# Design review: a nanobody against a gammaproteobacterial acyl-CoA thioesterase

This site on an acyl-CoA thioesterase from Gammaproteobacteria posed a problem of mixed chemistry. Hydrophobic side chains on a helix lay beside strands and loops bearing charges, amides and exposed backbone. A binder had to cover the greasy surface without stranding the polar groups around it.

Target sequence: MLHRSFDEARCQLNGKDEHMNALGGVHGGVIFSLADIAFAMACNAGDAPYTGLQADIRYMSGAKDRVLIATATKVGSSKKFAHYEVLITDGLNNRVALFTSTCYRLAP

Starting nanobody, 116 residues: QLQLVESGGGLVQAGGSMRLSCAASGTIIDYTMGWHRQAPGKQRELVAKIYMGVKMYDDSVKGRFTISRDNTKNTVYLQMNSLKVEDTAVYYCAAQNYYNPDLKYWGQGTQVTVSS

Structure prediction before any mutation:
Amino acid sequence: MLHRSFDEARCQLNGKDEHMNALGGVHGGVIFSLADIAFAMACNAGDAPYTGLQADIRYMSGAKDRVLIATATKVGSSKKFAHYEVLITDGLNNRVALFTSTCYRLAP
Amino acid sequence: QLQLVESGGGLVQAGGSMRLSCAASGTIIDYTMGWHRQAPGKQRELVAKIYMGVKMYDDSVKGRFTISRDNTKNTVYLQMNSLKVEDTAVYYCAAQNYYNPDLKYWGQGTQVTVSS
């Protein structure tokens, strides 16, 4: 059985001390960067190159541990555009942030 | 232009381990580095990617394979454990510029053969 999930990318980051804000939580810029990297990996999974056009993040809750997981899912596409959601969870499966982005196909 | 040279492939028994290396001709810090594989008669498929400590794995290799990079040596590694016959393929190193994604480069490939 071929089970393909090529519209989904799951990425992990193990947080370090330099990733923490003054309150002991994972820095929001780190969470944004993880989401952006997961988005880029997902939209460039095929042969055609894509560049990001838009990114937006909603920080919902602080991470409860230092493990962050980004799950990028394609939510729509056309010939030149693909639209993604990236859910950020921590290692305890708490919902940390929701990121949305659109990428543009650079090839003809 | 970035040149990529894979090494470390060969023959290994099922259940064994193998480490692939990919040496780049220049700085890889701005590149998403990845491993792909192509089994006979199949399309090339993504195995793993890494950028700035963020890693992505195909479900079929998760928990068995580890991608890593050494930016000071411009080298990317794939540690393959608990190898299965279905892991038999030519393994290719790929580099794609994170900021300019149309800059994408491939190595020549290295054969990995897993015997039962």

All structures and binding effects here were computed, and confirming them would take experiments. Numbering is sequential along each chain and follows no antibody scheme. Each design was built on and compared with the reference, meaning the best design up to that point.

## 1. Aspartate in place of Lys104

Our model estimated that aspartate in place of Lys104 greatly diminished binding. This CDR3 lysine had only grazed target Asn44 and Gly46, yet the variant could not be placed reliably on the target. A carboxylate may have been repelled by nearby backbone carbonyls and target Asp47. The starting design remained the reference.

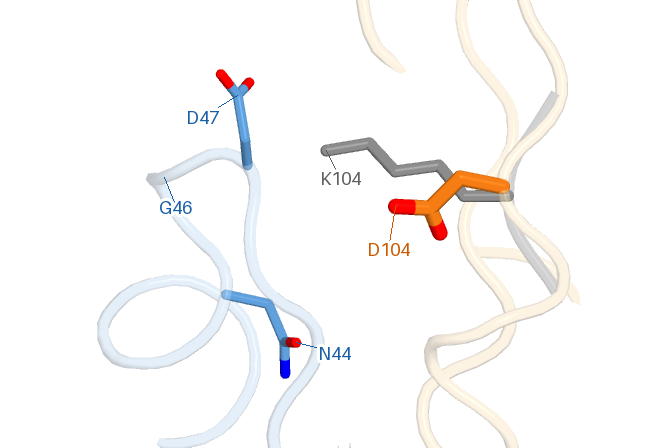
Aspartate (orange) in place of binder Lys104 (gray), overlaid on the reference pose, with target Asn44, Gly46 and Asp47 in blue. The close-ups each come from a single predicted structure, whose polar contacts are dashed; a bond that most other predictions lack is treated as absent in the text.

## 2. Arginine in place of Lys104

Computationally, the binder carrying arginine in place of Lys104 bound comparably to the reference. Where lysine had made little contact, arginine hydrogen-bonded to the backbone of target Asn44, Gly46 and Asp47. Those bonds may only have repaid the cost of displacing water and ordering a flexible side chain. Lysine stayed.

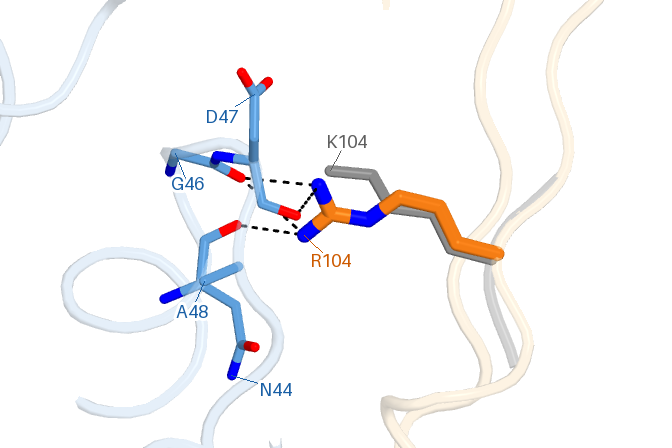
Arginine in place of binder Lys104, with target Asn44, Gly46, Asp47 and Ala48.

## 3. Isoleucine in place of Lys49

With isoleucine in place of Lys49, predicted binding deteriorated sharply. The CDR2 lysine had lain against target Met41 and hydrogen-bonded to the backbone of Met41 and Asn44. The variant gave no trustworthy complex and was dropped. A shorter, branched side chain with no polar tip probably suited this part of the helix poorly.

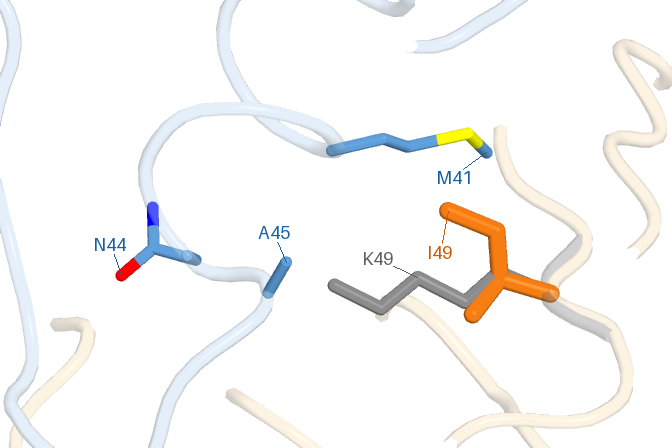
Isoleucine in place of binder Lys49, overlaid on the reference pose, with target Met41, Asn44 and Ala45.

## 4. Alanine in place of Tyr98

Alanine in place of Tyr98 was estimated to weaken binding severely. This CDR3 tyrosine had met both kinds of chemistry on the helix, covering target Ile37 and Ala40 while hydrogen-bonding to Asp36. A methyl group presumably could do neither job, and no dependable binding arrangement emerged. Tyrosine was retained.

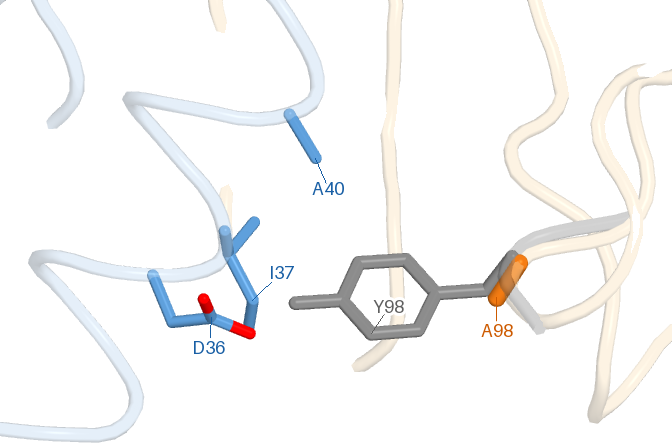
Alanine in place of binder Tyr98, overlaid on the reference pose, with target Asp36, Ile37 and Ala40.

## 5. Arginine in place of Asp102

In the calculations, the binder carrying arginine in place of Asp102 bound more favorably than the reference. This CDR3 position kept its contact with target Leu106 and gained a hydrogen bond to the backbone of Ala107. Arginine's reach and its ability to donate hydrogen bonds plausibly suited the target's terminal loop. This design became the reference.

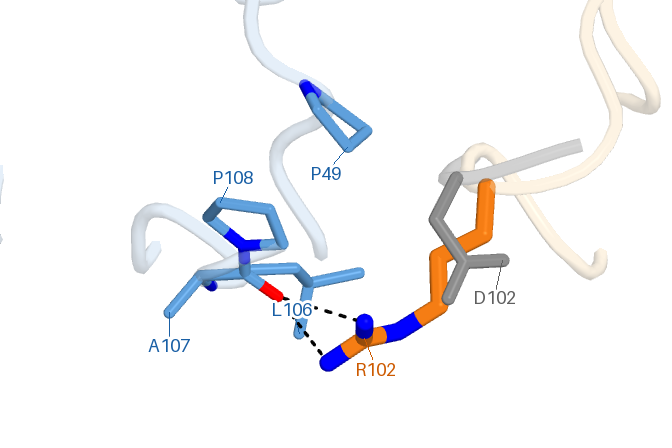
Arginine in place of binder Asp102, with target Pro49, Leu106, Ala107 and Pro108.

## 6. Threonine in place of Lys55

With threonine in place of Lys55, modelled binding improved over the reference. Both residues made the same backbone-to-backbone hydrogen bond from CDR2 to target Gln12, so the contacts did not explain the gain. Threonine's preference for an extended backbone might have steadied the pairing with the target strand. The mutation was carried forward alongside Arg102.

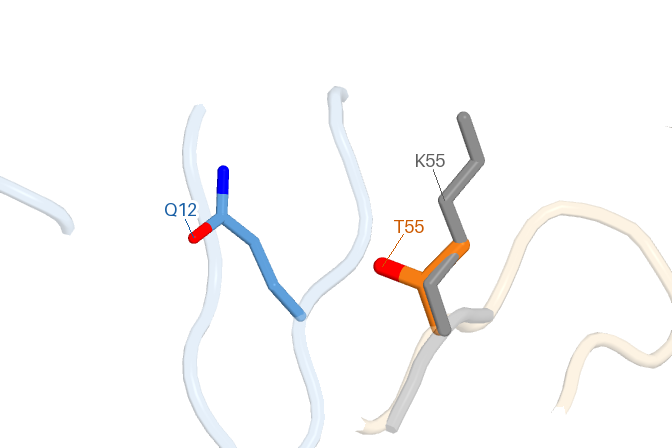
Threonine in place of binder Lys55, with target Gln12.

## 7. Methionine in place of Thr32, tyrosine in place of Thr55

Our model estimated that methionine in place of Thr32, together with tyrosine in place of Thr55, boosted binding. In CDR1, threonine had touched target Met41, whereas the longer methionine covered Ala40 as well. Binder Tyr55 kept the backbone pairing with target Gln12, rested against that residue, and added hydrogen bonds to Gln12 and Asn14.

Broader coverage of either the helix or the strand could have helped, and neither mutation could be credited alone. Both joined Arg102 in the new reference.

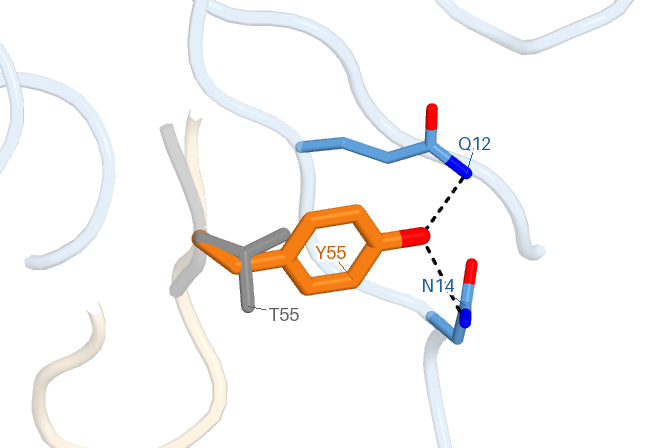
Tyrosine in place of binder Thr55, with target Gln12 and Asn14.

## 8. Tryptophan in place of Val54

Computationally, the binder carrying tryptophan in place of Val54 bound far less favorably than the reference. The CDR2 valine had nestled among target Cys11, Leu13, Leu34 and Ile37, where strand met helix. Tryptophan kept all but Leu13, but its neighbours were disturbed. Binder Tyr55 lost its backbone bond to target Gln12 and its bond to Asn14, and binder Met56 left target Cys11.

New contacts from binder Leu46 to target Phe6 and Ala45, and from binder Lys49 to the target Asn44 backbone, did not compensate. The bulky ring probably levered CDR2 off the strand, and valine stayed.

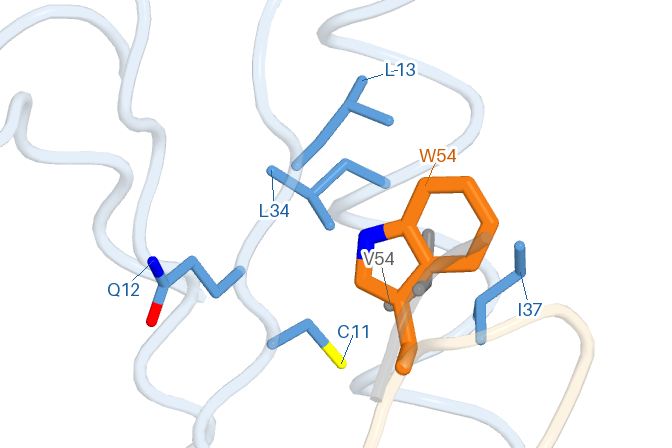
Tryptophan in place of binder Val54, with target Cys11, Gln12, Leu13, Leu34 and Ile37.

## 9. Methionine in place of Val54

With methionine in place of Val54, predicted binding fell steeply. Methionine still touched target Leu34 and Ile37 but lost Cys11 and Leu13, and binder Tyr55 gave up a side-chain hydrogen bond to target Gln12. Hydrophobicity alone seemed insufficient without valine's compact, branched shape. The mutation was discarded.

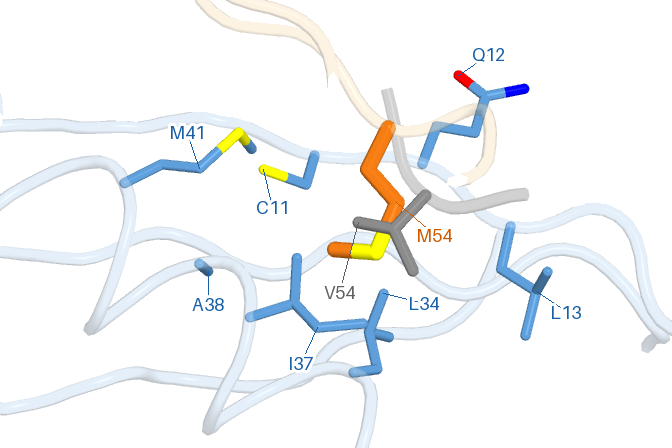
Methionine in place of binder Val54, with surrounding target residues including Cys11, Leu13, Leu34 and Ile37.

## 10. Histidine in place of Lys49, lysine in place of Tyr51

Histidine in place of Lys49 and lysine in place of Tyr51 were together estimated to diminish binding greatly. Binder Lys49 had engaged target Met41 through packing and a bond to its backbone, while binder Tyr51 had covered target Ile37. The variant found no convincing position on the target and was set aside. Histidine's shorter reach, a new charge beside Ile37, or both could have been responsible.

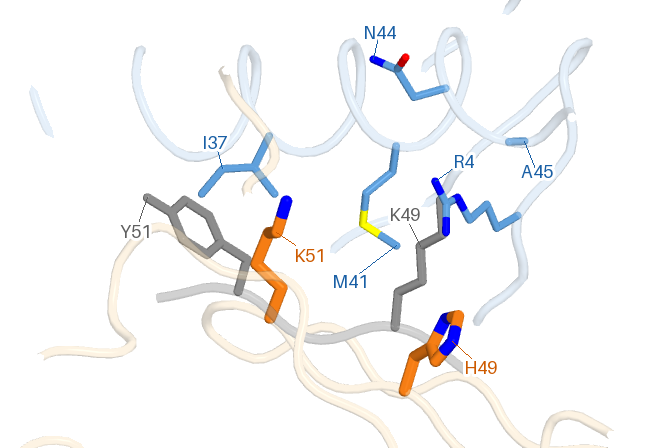
Histidine in place of binder Lys49 and lysine in place of Tyr51, with target Arg4, Ile37, Met41, Asn44 and Ala45.

## 11. Methionine in place of Gly53, phenylalanine in place of Tyr55

In the calculations, the binder carrying methionine in place of Gly53 and phenylalanine in place of Tyr55 bound less favorably than the reference. Glycine had only brushed target Gln12 and Leu13, whereas methionine reached Lys16 and His19. Phenylalanine kept the backbone pairing and lay against target Gln12 and Asn14, without tyrosine's side-chain hydrogen bonds. This design alone could not separate the two CDR2 mutations, and neither was adopted.

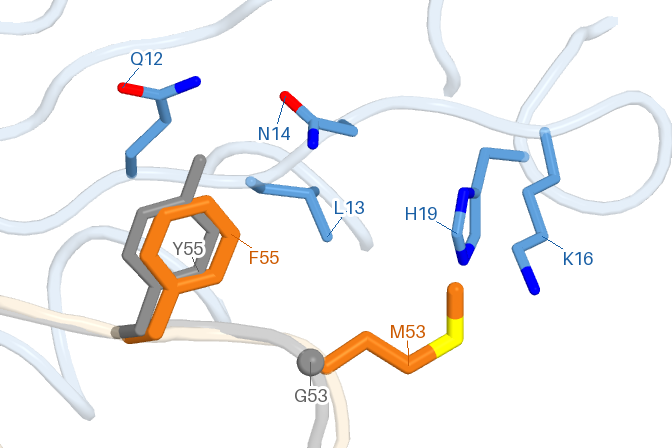
Methionine in place of binder Gly53 and phenylalanine in place of Tyr55, with target Gln12, Leu13, Asn14, Lys16 and His19.

## 12. Tyrosine in place of Val54

With tyrosine in place of Val54, modelled binding deteriorated severely. The ring touched target Leu13, Leu34 and Ile37 but not Cys11. Binder Tyr55 lost its packing and side-chain bond with target Gln12, and binder Arg102 lost contact with target Pro49. As with tryptophan and methionine, extra volume here appeared to unsettle other parts of the interface. Valine was kept.

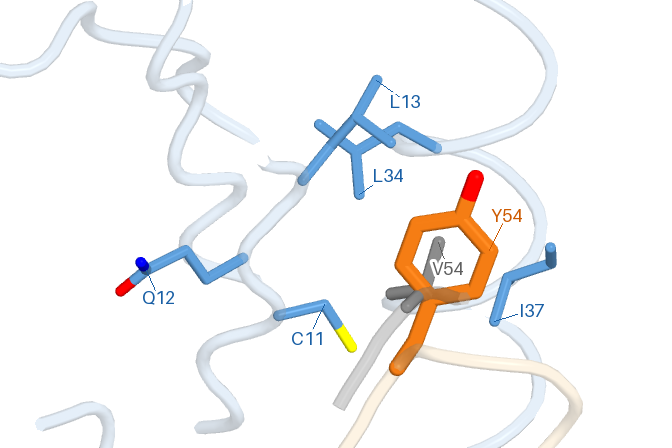
Tyrosine in place of binder Val54, with target Cys11, Gln12, Leu13, Leu34 and Ile37.

## 13. Glutamate in place of Lys49

Our model estimated that glutamate in place of Lys49 left binding essentially unchanged. Glutamate lost the bond to the backbone of target Met41 but still lay against that residue, and it formed a salt bridge with target Arg4. Binder Leu46 also came into contact with Arg4.

Read alongside the isoleucine design, this suggested that a flexible side chain of either charge could serve if its tip found a partner. The reference kept lysine.

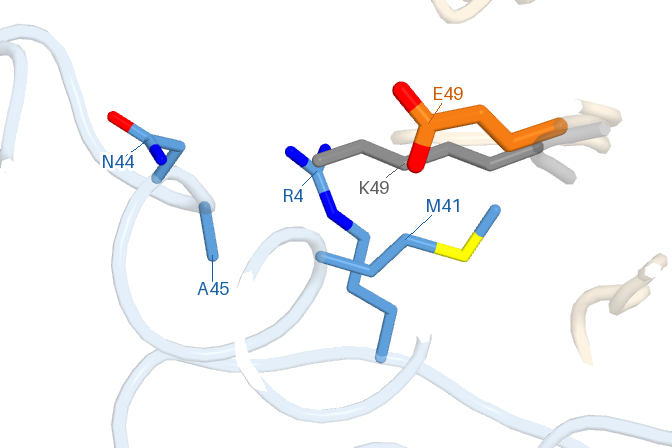
Glutamate in place of binder Lys49, with target Arg4, Met41, Asn44 and Ala45.

## 14. Leucine in place of Ile50

Computationally, the binder carrying leucine in place of Ile50 bound about as well as the reference. Both isomers made only glancing contact with target Met41, so this CDR2 side chain probably contributed little directly. Isoleucine remained.

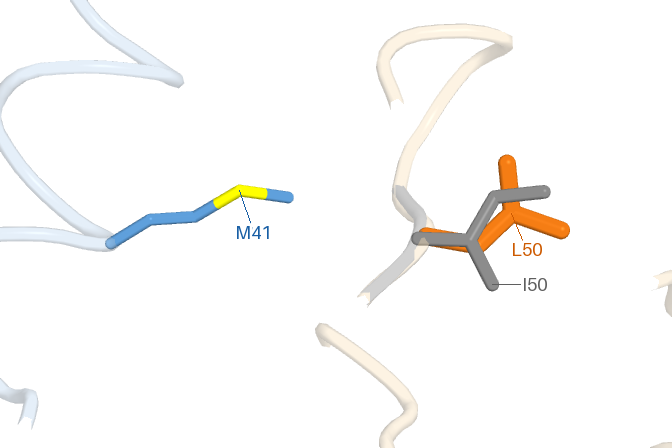
Leucine in place of binder Ile50, with target Met41.

## 15. Tryptophan in place of Pro101

With tryptophan in place of Pro101, predicted binding declined. The CDR3 proline had sat against target Pro49, Tyr50, Thr51 and Leu106. Tryptophan kept Tyr50 and Thr51 and reached target Phe39, Ala40, Cys43, Asn44 and Gly52, but left Pro49 and Leu106. Binder Arg102 also lost target Pro49, while binder Lys49 gained a bond to the target Asn44 backbone.

The wider footprint may not have made up for proline's rigidity and its fit against the target loops. Proline stayed.

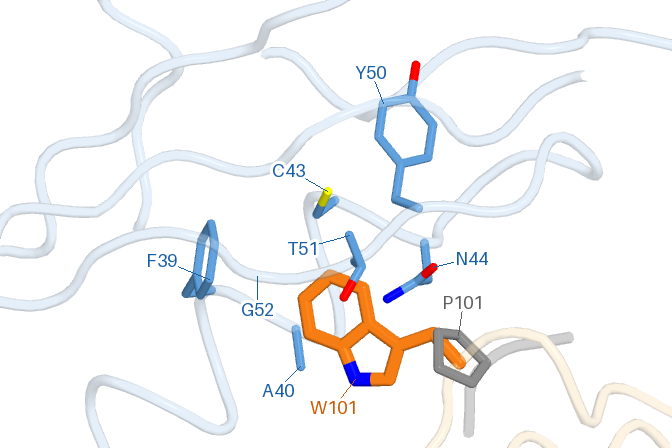
Tryptophan in place of binder Pro101, with target Phe39, Ala40, Cys43, Asn44, Tyr50, Thr51 and Gly52.

## 16. Phenylalanine in place of Tyr55

Phenylalanine in place of Tyr55, on its own, was estimated to make no appreciable difference to binding. The backbone bond to target Gln12 persisted, and the ring rested on Gln12 and Asn14, so the hydroxyl's bonds appeared dispensable. This pointed to methionine at binder position 53 as the likelier liability in design 11, perhaps because the CDR2 turn needed glycine's flexibility. Tyrosine was retained.

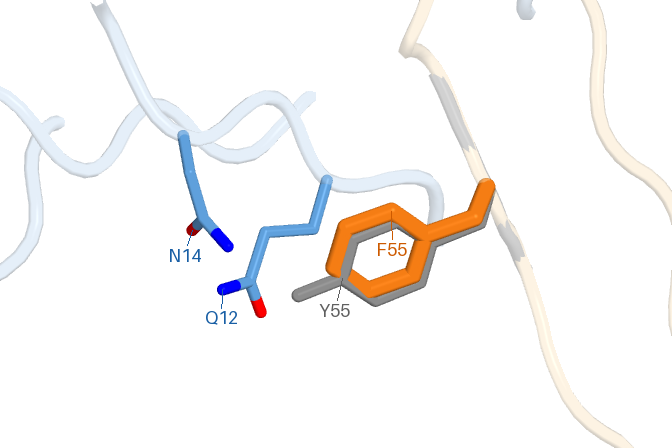
Phenylalanine in place of binder Tyr55, with target Gln12 and Asn14.

## 17. Leucine in place of Lys104

In the calculations, the binder carrying leucine in place of Lys104 bound comparably to the reference. In this reference, lysine hydrogen-bonded to the backbone of target Gly46, whereas leucine merely skimmed target Asp47. Binder Leu46 and Met56 gained contact with target Phe6, and binder Arg102 bonded to the backbone of target Leu106.

A positive charge thus seemed unnecessary, and aspartate's earlier penalty more likely came from its negative charge, although the two were tested on different references. Leucine was not adopted.

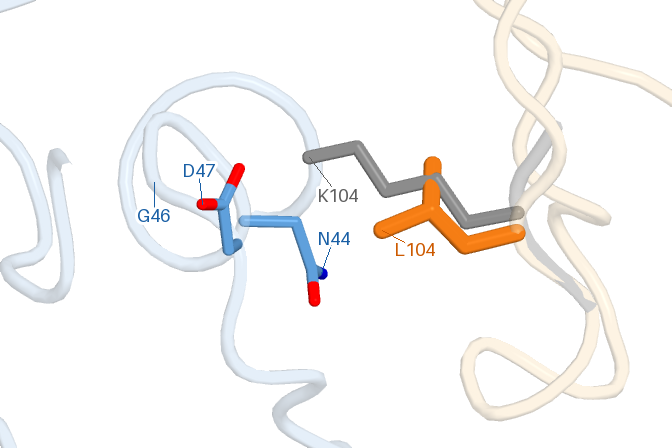
Leucine in place of binder Lys104, with target Asn44, Gly46 and Asp47.

## The final design and what the predictions favored

Design 7 was the best overall, with a confidently modelled interface and far better predicted binding than the start. It carried methionine in place of Thr32, tyrosine in place of Lys55 and arginine in place of Asp102.

Final sequence: QLQLVESGGGLVQAGGSMRLSCAASGTIIDYMMGWHRQAPGKQRELVAKIYMGVYMYDDSVKGRFTISRDNTKNTVYLQMNSLKVEDTAVYYCAAQNYYNPRLKYWGQGTQVTVSS

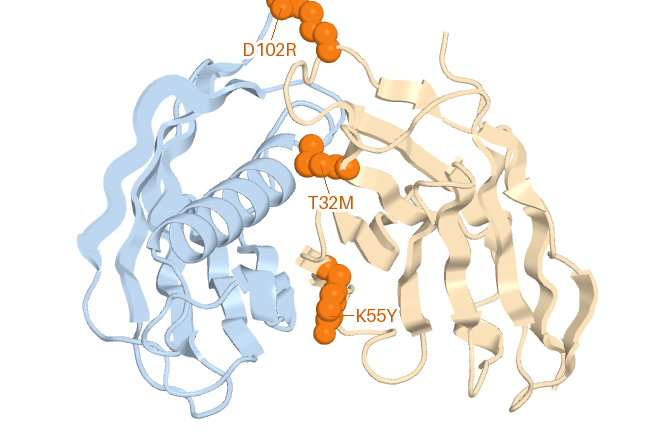
The final complex, with the target pale blue, the binder pale orange and the side chains that differ from the start as orange spheres.

Over the target helix, the predictions favored hydrophobic cover edged with polar groups. Binder Met32, Tyr51, Met52, Met56 and Tyr98 covered target Ile37, Ala40 and Met41, while binder Tyr98 and Gln96 hydrogen-bonded to target Asp36 and Asn44, respectively. Binder position 49 did best with a flexible, polar-tipped lysine or glutamate.

Along the target strand, they favored a compact valine at binder position 54, probably glycine at 53, and backbone pairing to target Gln12 from position 55, where tyrosine and phenylalanine served alike. Against the target loops, they favored proline at binder position 101 and arginine at 102.

The binder changes they argued against were larger side chains at 54, isoleucine at 49, alanine at 98, tryptophan at 101 and aspartate at the otherwise tolerant position 104. Extra contacts alone did not ensure better predicted binding, and the favored designs preserved the close fit of CDR2 between strand and helix.